The target is a TF-B3 domain-containing protein from Hyphomicrobiales.

Target sequence: MTNLNDLTPKFRHVRLLLAREKDHPGGDREEGYDVLAPLKSDGRIDAEEWKSHRASCRVRRFRTGEEDLVGRLRRKPGGQWYFDYAEGDRDDEIGFHFGDERFVTGEYVSIERNGAMHTYQVARVERP

Starting nanobody, numbered sequentially along the chain: QVQLVESGGGLVQAGGSLRLSCAASGATSTLASMTWFRQAPGKEREFVAAVYGRSGSTTYLPSVKGRFTISRDNAKNTVYLQMSSLKPEDTAVYYCGGLSVLYGPGGWLHYYWGQGTQVTVSS

This is the structural model for those sequences.
């Protein structure tokens, strides 16, 4: 066994749900992301821990009626985070990225996707 | 895949001790963490303690820290929860959980759970 399956006590399973939007009437709450990543005590991603455990930092997009996208949590040279999906780029995920957001249950994060900002609620932050 | 089987639950008086065991079998080398949860009637499932990765780093629910100890025996593929200074509010079904992280293309997380073991602490 290599250390590719290694987790640390900082790892959290974060669930993000797309916040209610005007053209998203309240019946569809099954769109968002799961992120497995190390968090600091303030809820921001621990970039040093991420760097040393990159293979364990996984993401999943879920959307009702569509197959899941699964990938890795990656970081751009400028410090923005993005998702690198196994099946490659998707038209509706073009330019997806976010900054140094806080992932705290009940709070909101802003994510750029397809040239627009979208708000996601942090629905859960659980120990894996 | 992985199977988890809990044992060691029972009835104990307040102030007493119990040791829970979680025996893992199958593809256990894929496990990245092993965790104890508990659920009391009418309450949400609650994290209790976990052991992570090859290093065996641990973390605890604050209310049990200092009273409960999680440990791992890699030779037996078994995780223990030593519970001391038990209180009536520790009464719950205790579940062992495990997480595998699947790294291949399209791979995601795989969570495993046992069926639970009852712990009852009488006053």
């Amino acid at each position: 066994m290599t250390n590719l399956n290694d987790l640390t006590p900082k790892f959290r399973h974060v669930r993000l749900l797309l916040a209610r939007e005007k053209d998203h009437p309240g019946g569809d709450r099954e769109e968002g992301y799961d992120v497995l990543a190390p968090l600091k005590s303030d809820g921001r991603i621990d970039a040093e821990e991420w760097k040393s455990h990159r293979a364990s930092c996984r993401v999943r997009r879920f959307r009702t009626g569509e197959e899941d996208l699964v990938g890795r949590l990656r970081r751009k040279p400028g410090g923005q985070w993005y998702f690198d999906y196994a099946e490659g780029d998707r038209d509706d995920e073009i330019g997806f990225h976010f900054g140094d957001e806080r992932f705290v249950t009940g709070e909101y994060v802003s994510i750029e996707r397809n040239g627009a900002m979208h708000t996601y609620q942090v629905a859960r932050v659980e120990r894996p | 895949q992985v199977q988890l089987v809990e044992s060691g639950g029972g009835l104990v008086q307040a102030g007493g001790s119990l040791r829970l065991s979680c025996a893992a079998s199958g593809a256990t080398s894929t496990l990245a963490s092993m965790t104890w949860f508990r659920q009391a009637p009418g309450k949400e499932r609650e994290f209790v303690a976990a052991v992570y990765g090859r290093s065996g780093s641990t973390t605890y629910l604050p209310s049990v820290k200092g009273r409960f100890t999680i440990s791992r025996d890699n030779a037996k593929n078994t995780v223990y929860l030593q519970m001391s200074s038990l209180k009536p509010e520790d009464t719950a079904v205790y579940y062992c959980g495990g997480l595998s992280v699947l790294y291949g293309p399209g791979g995601w997380l795989h969570y495993y759970w046992g069926q639970g073991t009852q712990v009852t602490v009488s006053s």

All structures and binding outcomes here are computed predictions, and none is measured in an experiment.

## Step 1: L99Q

How is L99Q, in CDR3, expected to affect binding?

Prediction: Likely impaired, so the parent sequence, the best design so far, stays. Binder Leu99 packs against Pro128, the target's last residue. Glutamine keeps that contact, but binder Thr35 loses its hydrogen bond to the Pro128 backbone, and new packing by binder Ala32 and Leu109 does not compensate. A nonpolar side chain may suit the proline ring better.

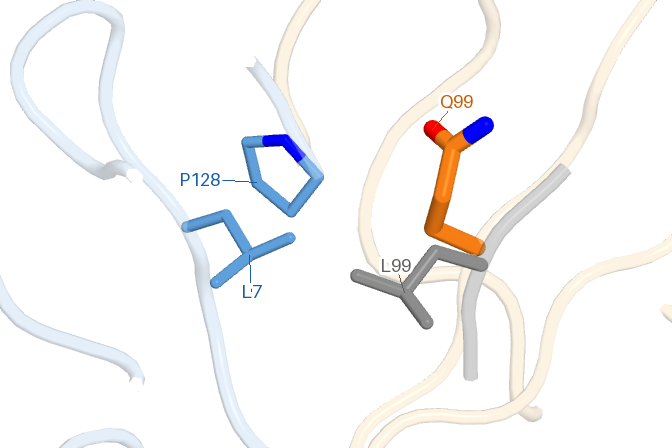
L99Q is shown near target Leu7 and Pro128, with the old side chain gray, the new one orange and target residues blue. Only one of the repeated predictions is pictured each time, with dashes for its possible hydrogen bonds; the text goes by what most predictions agree on, which may be fewer bonds.

## Step 2: Y52N

Is Y52N, in CDR2, beneficial, detrimental or neutral?

Prediction: Strongly detrimental. Binder Tyr52 lies against target Leu7, Thr8 and Pro9, in the N-terminal loop. With asparagine, no reliable bound arrangement emerges. The small amide probably cannot replace what tyrosine offers this largely nonpolar stretch.

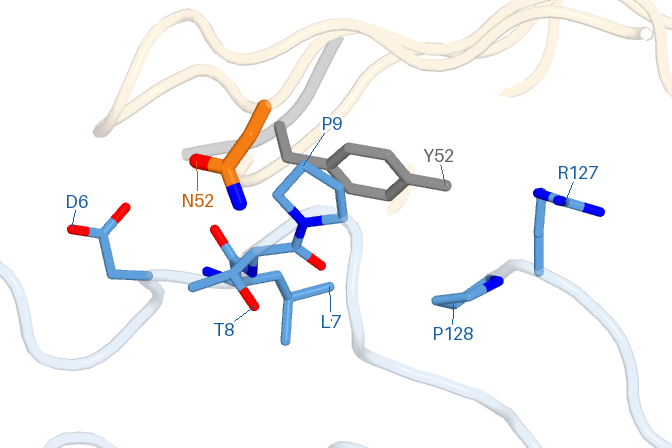
Y52N is overlaid on the parent's pose near target Leu7, Thr8, Pro9 and Pro128.

## Step 3: S55D

Does S55D, in CDR2, make a weaker or stronger partner for the target?

Prediction: Weaker, it appears. Neither serine nor aspartate holds a steady target contact here, so the effect seems indirect. Binder Arg54 loses its backbone hydrogen bond to target Asp6 and packs against Asn5, while binder Thr30 and Ala32 let go of Asn5. The added negative charge may shift the neighboring arginine.

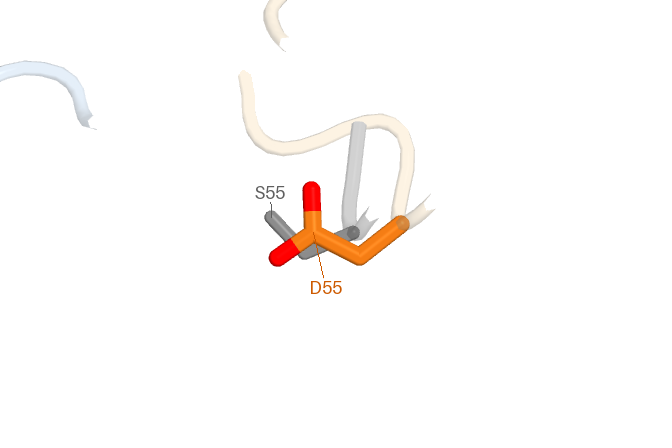
S55D is shown with no target residue close enough to draw.

## Step 4: G53Q

What binding outcome is expected for G53Q, in CDR2?

Prediction: Likely impaired relative to the parent sequence. Binder Gly53 only grazes target Asp6 and Leu7, and glutamine finds no lasting contact. Hydrogen bonds from binder Arg54 to Asp6 and from binder Thr35 to the target's Pro128 backbone disappear. This loop may need glycine's freedom to bend.

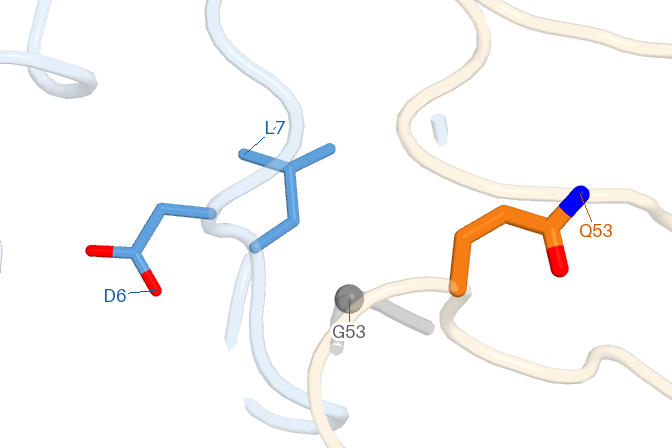
G53Q is shown beside target Asp6 and Leu7.

## Step 5: Y103W

Which label fits Y103W, in CDR3: beneficial, detrimental or neutral?

Prediction: Detrimental. Binder Tyr103 packs against target Leu4, Asn5 and Ala55, and hydrogen-bonds to Asn5 and the Leu4 backbone. Tryptophan packs against Leu4, Ala55, Ser56 and Arg58 but forms no such bonds, and binder Thr35 again loses its bond to target Pro128. The larger ring apparently fails to repay the lost polar contacts.

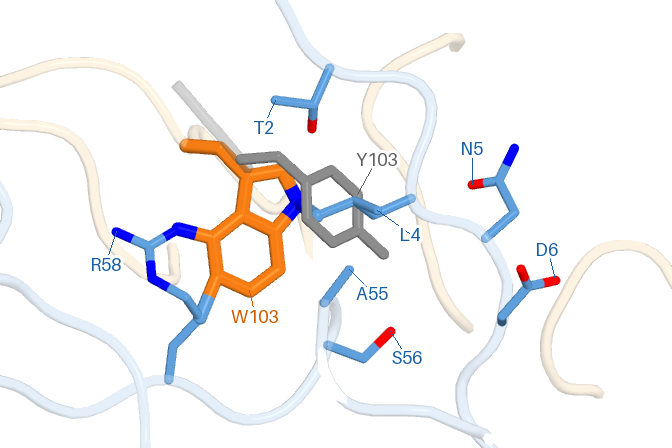
Y103W is shown among target Leu4, Asn5, Ala55, Ser56 and Arg58.

## Step 6: R54Y

Does R54Y, in CDR2, weaken or strengthen binding?

Prediction: Much weaker, it appears, with no convincing complex. Binder Arg54 hydrogen-bonds to target Asp6 through its backbone, which tyrosine could also do, so that contact alone does not explain the loss. A flexible, positive side chain may suit the acidic neighbor better than a rigid ring.

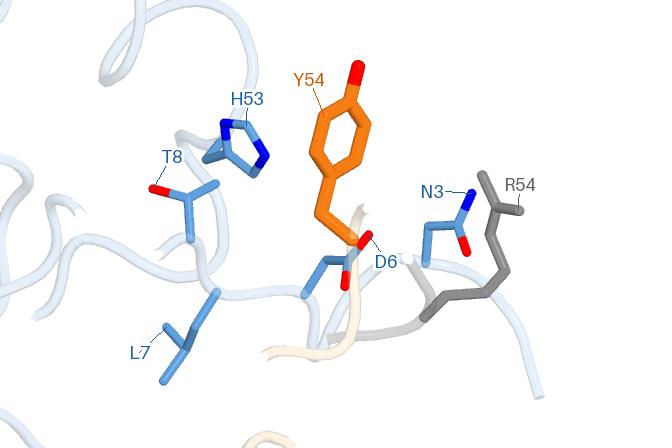
R54Y is overlaid on the parent's pose near target Asn3, Asp6, Leu7, Thr8 and His53.

## Step 7: Y52F

How is Y52F, in CDR2, expected to compare with the parent sequence?

Prediction: Likely severely impaired. Phenylalanine keeps the ring that binder Tyr52 lays against target Leu7, Thr8 and Pro9, yet the variant has no dependable docked position. Since asparagine fares similarly, neither a ring nor a polar group alone seems enough. The site probably needs the hydroxyl held at tyrosine's full reach.

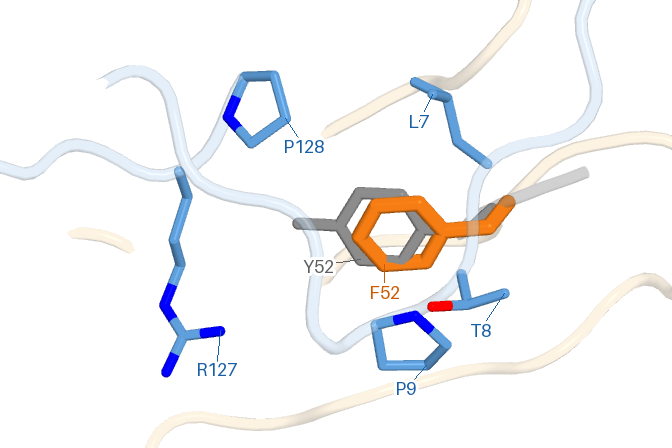
Y52F is shown with target Leu7, Thr8, Pro9, Arg127 and Pro128.

## Step 8: L109N

Would L109N, in CDR3, be beneficial, detrimental or neutral?

Prediction: Strongly detrimental. Binder Leu109 rests on His13 and Leu36, both in target strands. With asparagine, the binder cannot be placed on the target with confidence. An amide is costly to remove from water, and probably makes a poor cover for this hydrophobic patch.

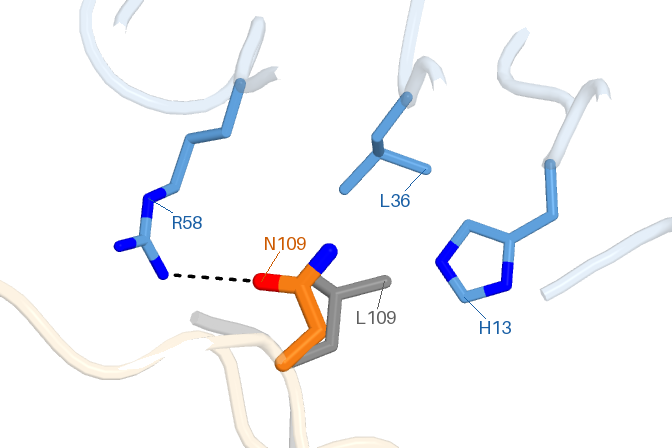
L109N is shown near target His13, Leu36 and Arg58.

## Step 9: L102P

Is the L102P variant, edited in CDR3, a weaker or stronger partner?

Prediction: Stronger, it appears, and it becomes the parent sequence. Proline keeps the backbone hydrogen bond that binder Leu102 makes to target Arg58, and the backbone of binder Gly104 now bonds to Arg58 too. Binder Tyr103 gives up its bond to the target's Leu4 backbone and its packing on Ala55. Proline's rigidity may hold the loop with its carbonyl oxygens facing the arginine.

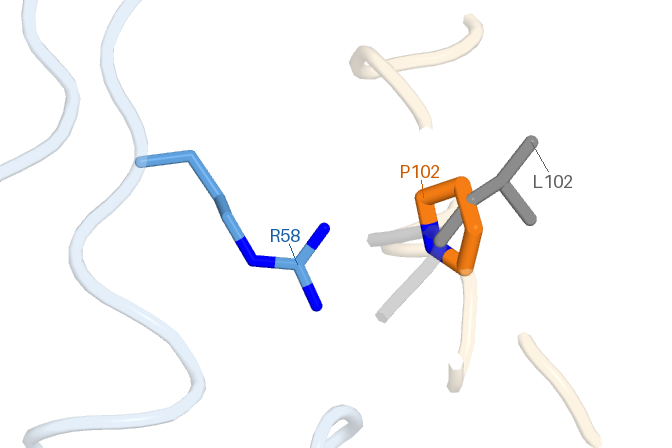
L102P is shown beside target Arg58.

## Step 10: G106S

What is the expected effect of G106S, in CDR3, on binding?

Prediction: Likely comparable to the parent sequence, which is retained. Binder Gly106 just brushes target Val70 and Ala86, and so does serine. There seems to be room for a small side chain here, but no partner for its hydroxyl.

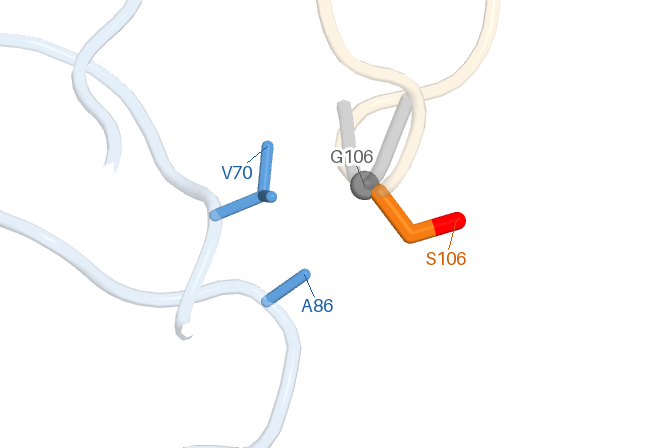
G106S is shown near target Val70 and Ala86.

## Step 11: T59L

Is T59L, in CDR2, best labelled beneficial, detrimental or neutral?

Prediction: Beneficial, and the parent sequence now carries T59L+L102P. In the preceding design, binder Thr59 makes only glancing contact with target Pro9. Leucine instead packs against target Arg127, plausibly along the nonpolar part of its side chain. Elsewhere, the backbones of binder Ser29 and Thr30 gain hydrogen bonds to target Asn3, and binder Met34 meets target Met1, while binder Tyr111 leaves Pro128. The gain may therefore partly reflect a wider resettling of the interface.

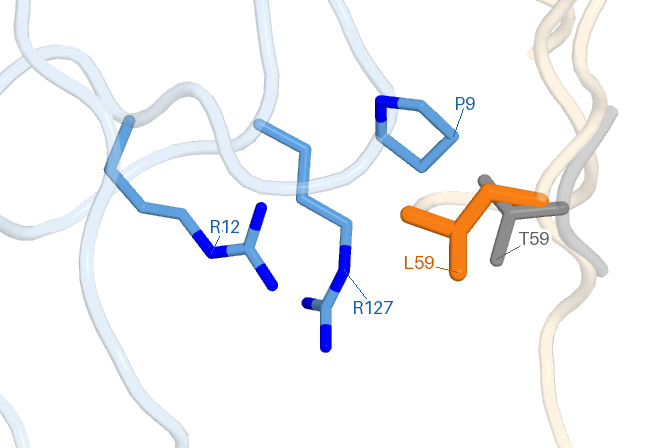
T59L is shown with target Pro9, Arg12 and Arg127.

## Step 12: G106S

With Leu59 in place, does G106S make the binder weaker or stronger?

Prediction: Apparently neither, and glycine stays. Serine again only skims target Val70 and Ala86. Binder Asn74 loses a hydrogen bond to the target's Met1 backbone at no evident cost, suggesting that this bond contributes little.

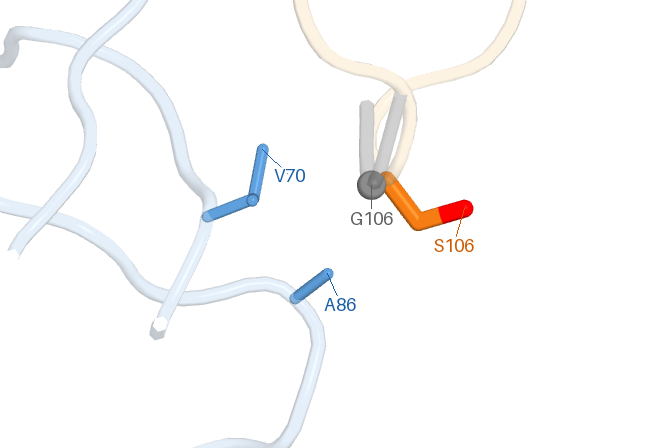
G106S is shown in the newer parent near target Val70 and Ala86.

## Step 13: P102E

What binding outcome is expected for P102E, in CDR3?

Prediction: Likely impaired. In this parent sequence, the backbone of binder Pro102 hydrogen-bonds to target Asn5 and Arg58. Glutamate keeps only the Arg58 bond and forms no salt bridge. The CDR1 contacts with target Asn3 and Met1 that arrived with T59L also vanish. As proline outperforms both leucine and glutamate, loop shape seems to matter more here than charge.

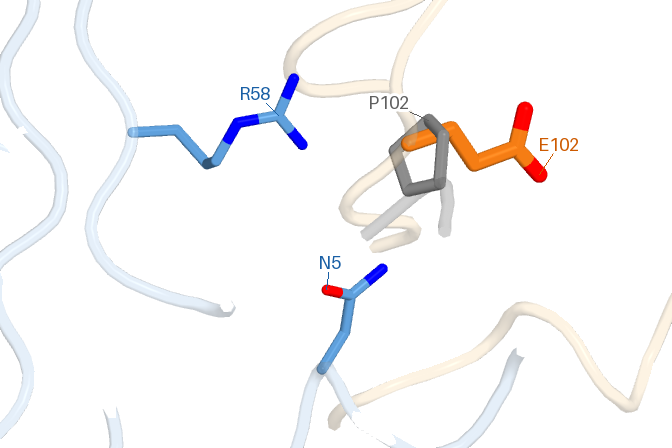
P102E is shown with target Asn5 and Arg58.

## Step 14: Y111I

Does Y111I, in CDR3, count as beneficial, detrimental or neutral?

Prediction: Detrimental. Binder Tyr111 both packs against target His13 and hydrogen-bonds to it, whereas isoleucine has no persistent target contact. It is probably too short to reach the histidine, and its side chain cannot hydrogen-bond.

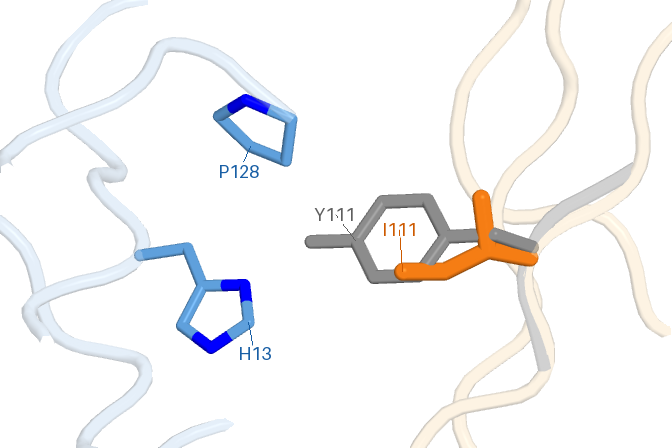
Y111I is shown near target His13 and Pro128.

## Step 15: W108F

Does W108F, in CDR3, give a weaker or stronger partner?

Prediction: Weaker, it appears. Binder Trp108 spreads over Asp34, Arg58, Val59, Arg60 and Val70 on the target's strands. Phenylalanine keeps these contacts except Val70. Binder Val101 gains contacts with target Asn5, Leu7 and Ser56, but binder Ser29, Thr30 and Met34 lose their hold on the target's N-terminus. The smaller ring likely fills this broad site less well.

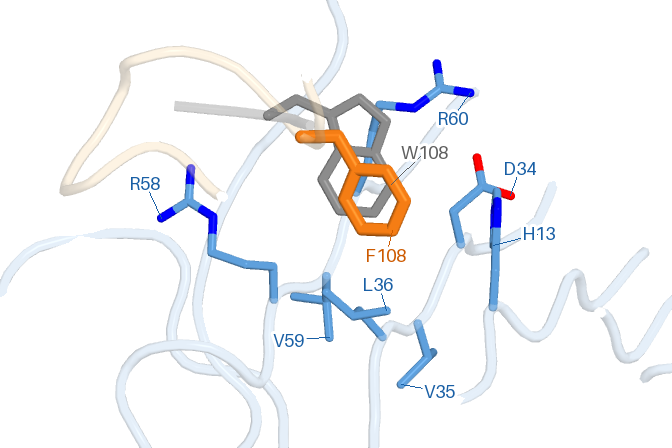
W108F is shown against target Asp34, Arg58, Val59 and Arg60.

## Step 16: G53S

How is G53S, in CDR2, expected to affect binding?

Prediction: Likely severely impaired, with no credible bound pose. Binder Gly53 lightly touches target Met1, Asp6 and Leu7. Both serine and glutamine do worse than glycine, suggesting a tight space or a backbone turn that resists side chains. The contacts do not explain why the smaller serine costs more, though it enters a different parent sequence.

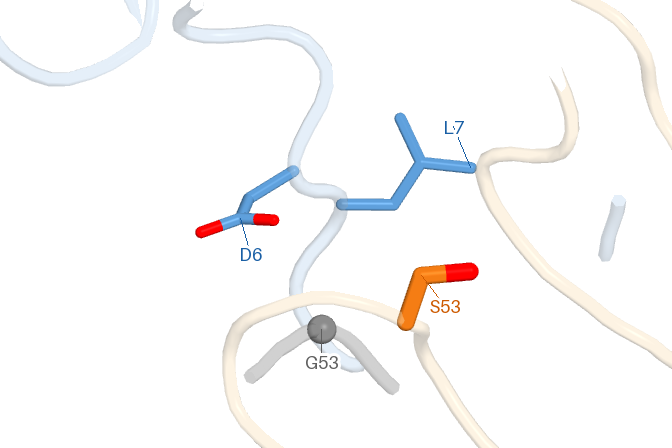
G53S is shown beside target Asp6 and Leu7.

## What the predictions favor

The best design overall carries T59L+L102P. It is predicted to bind far better than the starting nanobody, with moderate confidence in its modelled interface.

Final sequence: QVQLVESGGGLVQAGGSLRLSCAASGATSTLASMTWFRQAPGKEREFVAAVYGRSGSTLYLPSVKGRFTISRDNAKNTVYLQMSSLKPEDTAVYYCGGLSVPYGPGGWLHYYWGQGTQVTVSS

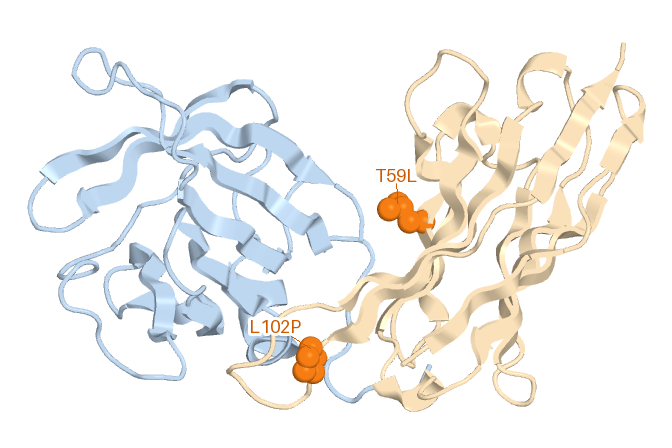
The final complex is shown with the target pale blue, the binder pale orange and the changed side chains, Leu59 and Pro102, as orange spheres.

On the target's strands, the predictions favor a CDR3 with broad, nonpolar coverage: Trp108 across the patch around target Arg58 and Arg60, Leu109 on target Leu36, and Tyr111 reaching target His13. Target Arg58 is met by backbone hydrogen bonds from binder Pro102, Tyr103, Gly104 and Gly107, so proline's shaping of the loop appears more useful than an acidic side chain. Tyrosine is preferred to tryptophan at binder position 103, while position 106 accepts glycine or serine.

At the target's two ends, the predictions favor keeping binder Tyr52, Gly53 and Arg54 together. In the final model, Tyr52 packs on target Leu7, Thr8, Pro9 and Pro128 and hydrogen-bonds to the Pro128 backbone, which may explain the need for its hydroxyl. Arg54 lies along target Thr2, Leu4 and Asp6. Leucines suit binder positions 59 and 99, against target Arg127 and Pro128.

The predictions argue against replacing any of binder residues 52 to 54, placing aspartate at 55, swapping leucine for an amide at 99 or 109, and shrinking the aromatic side chains at 108 and 111.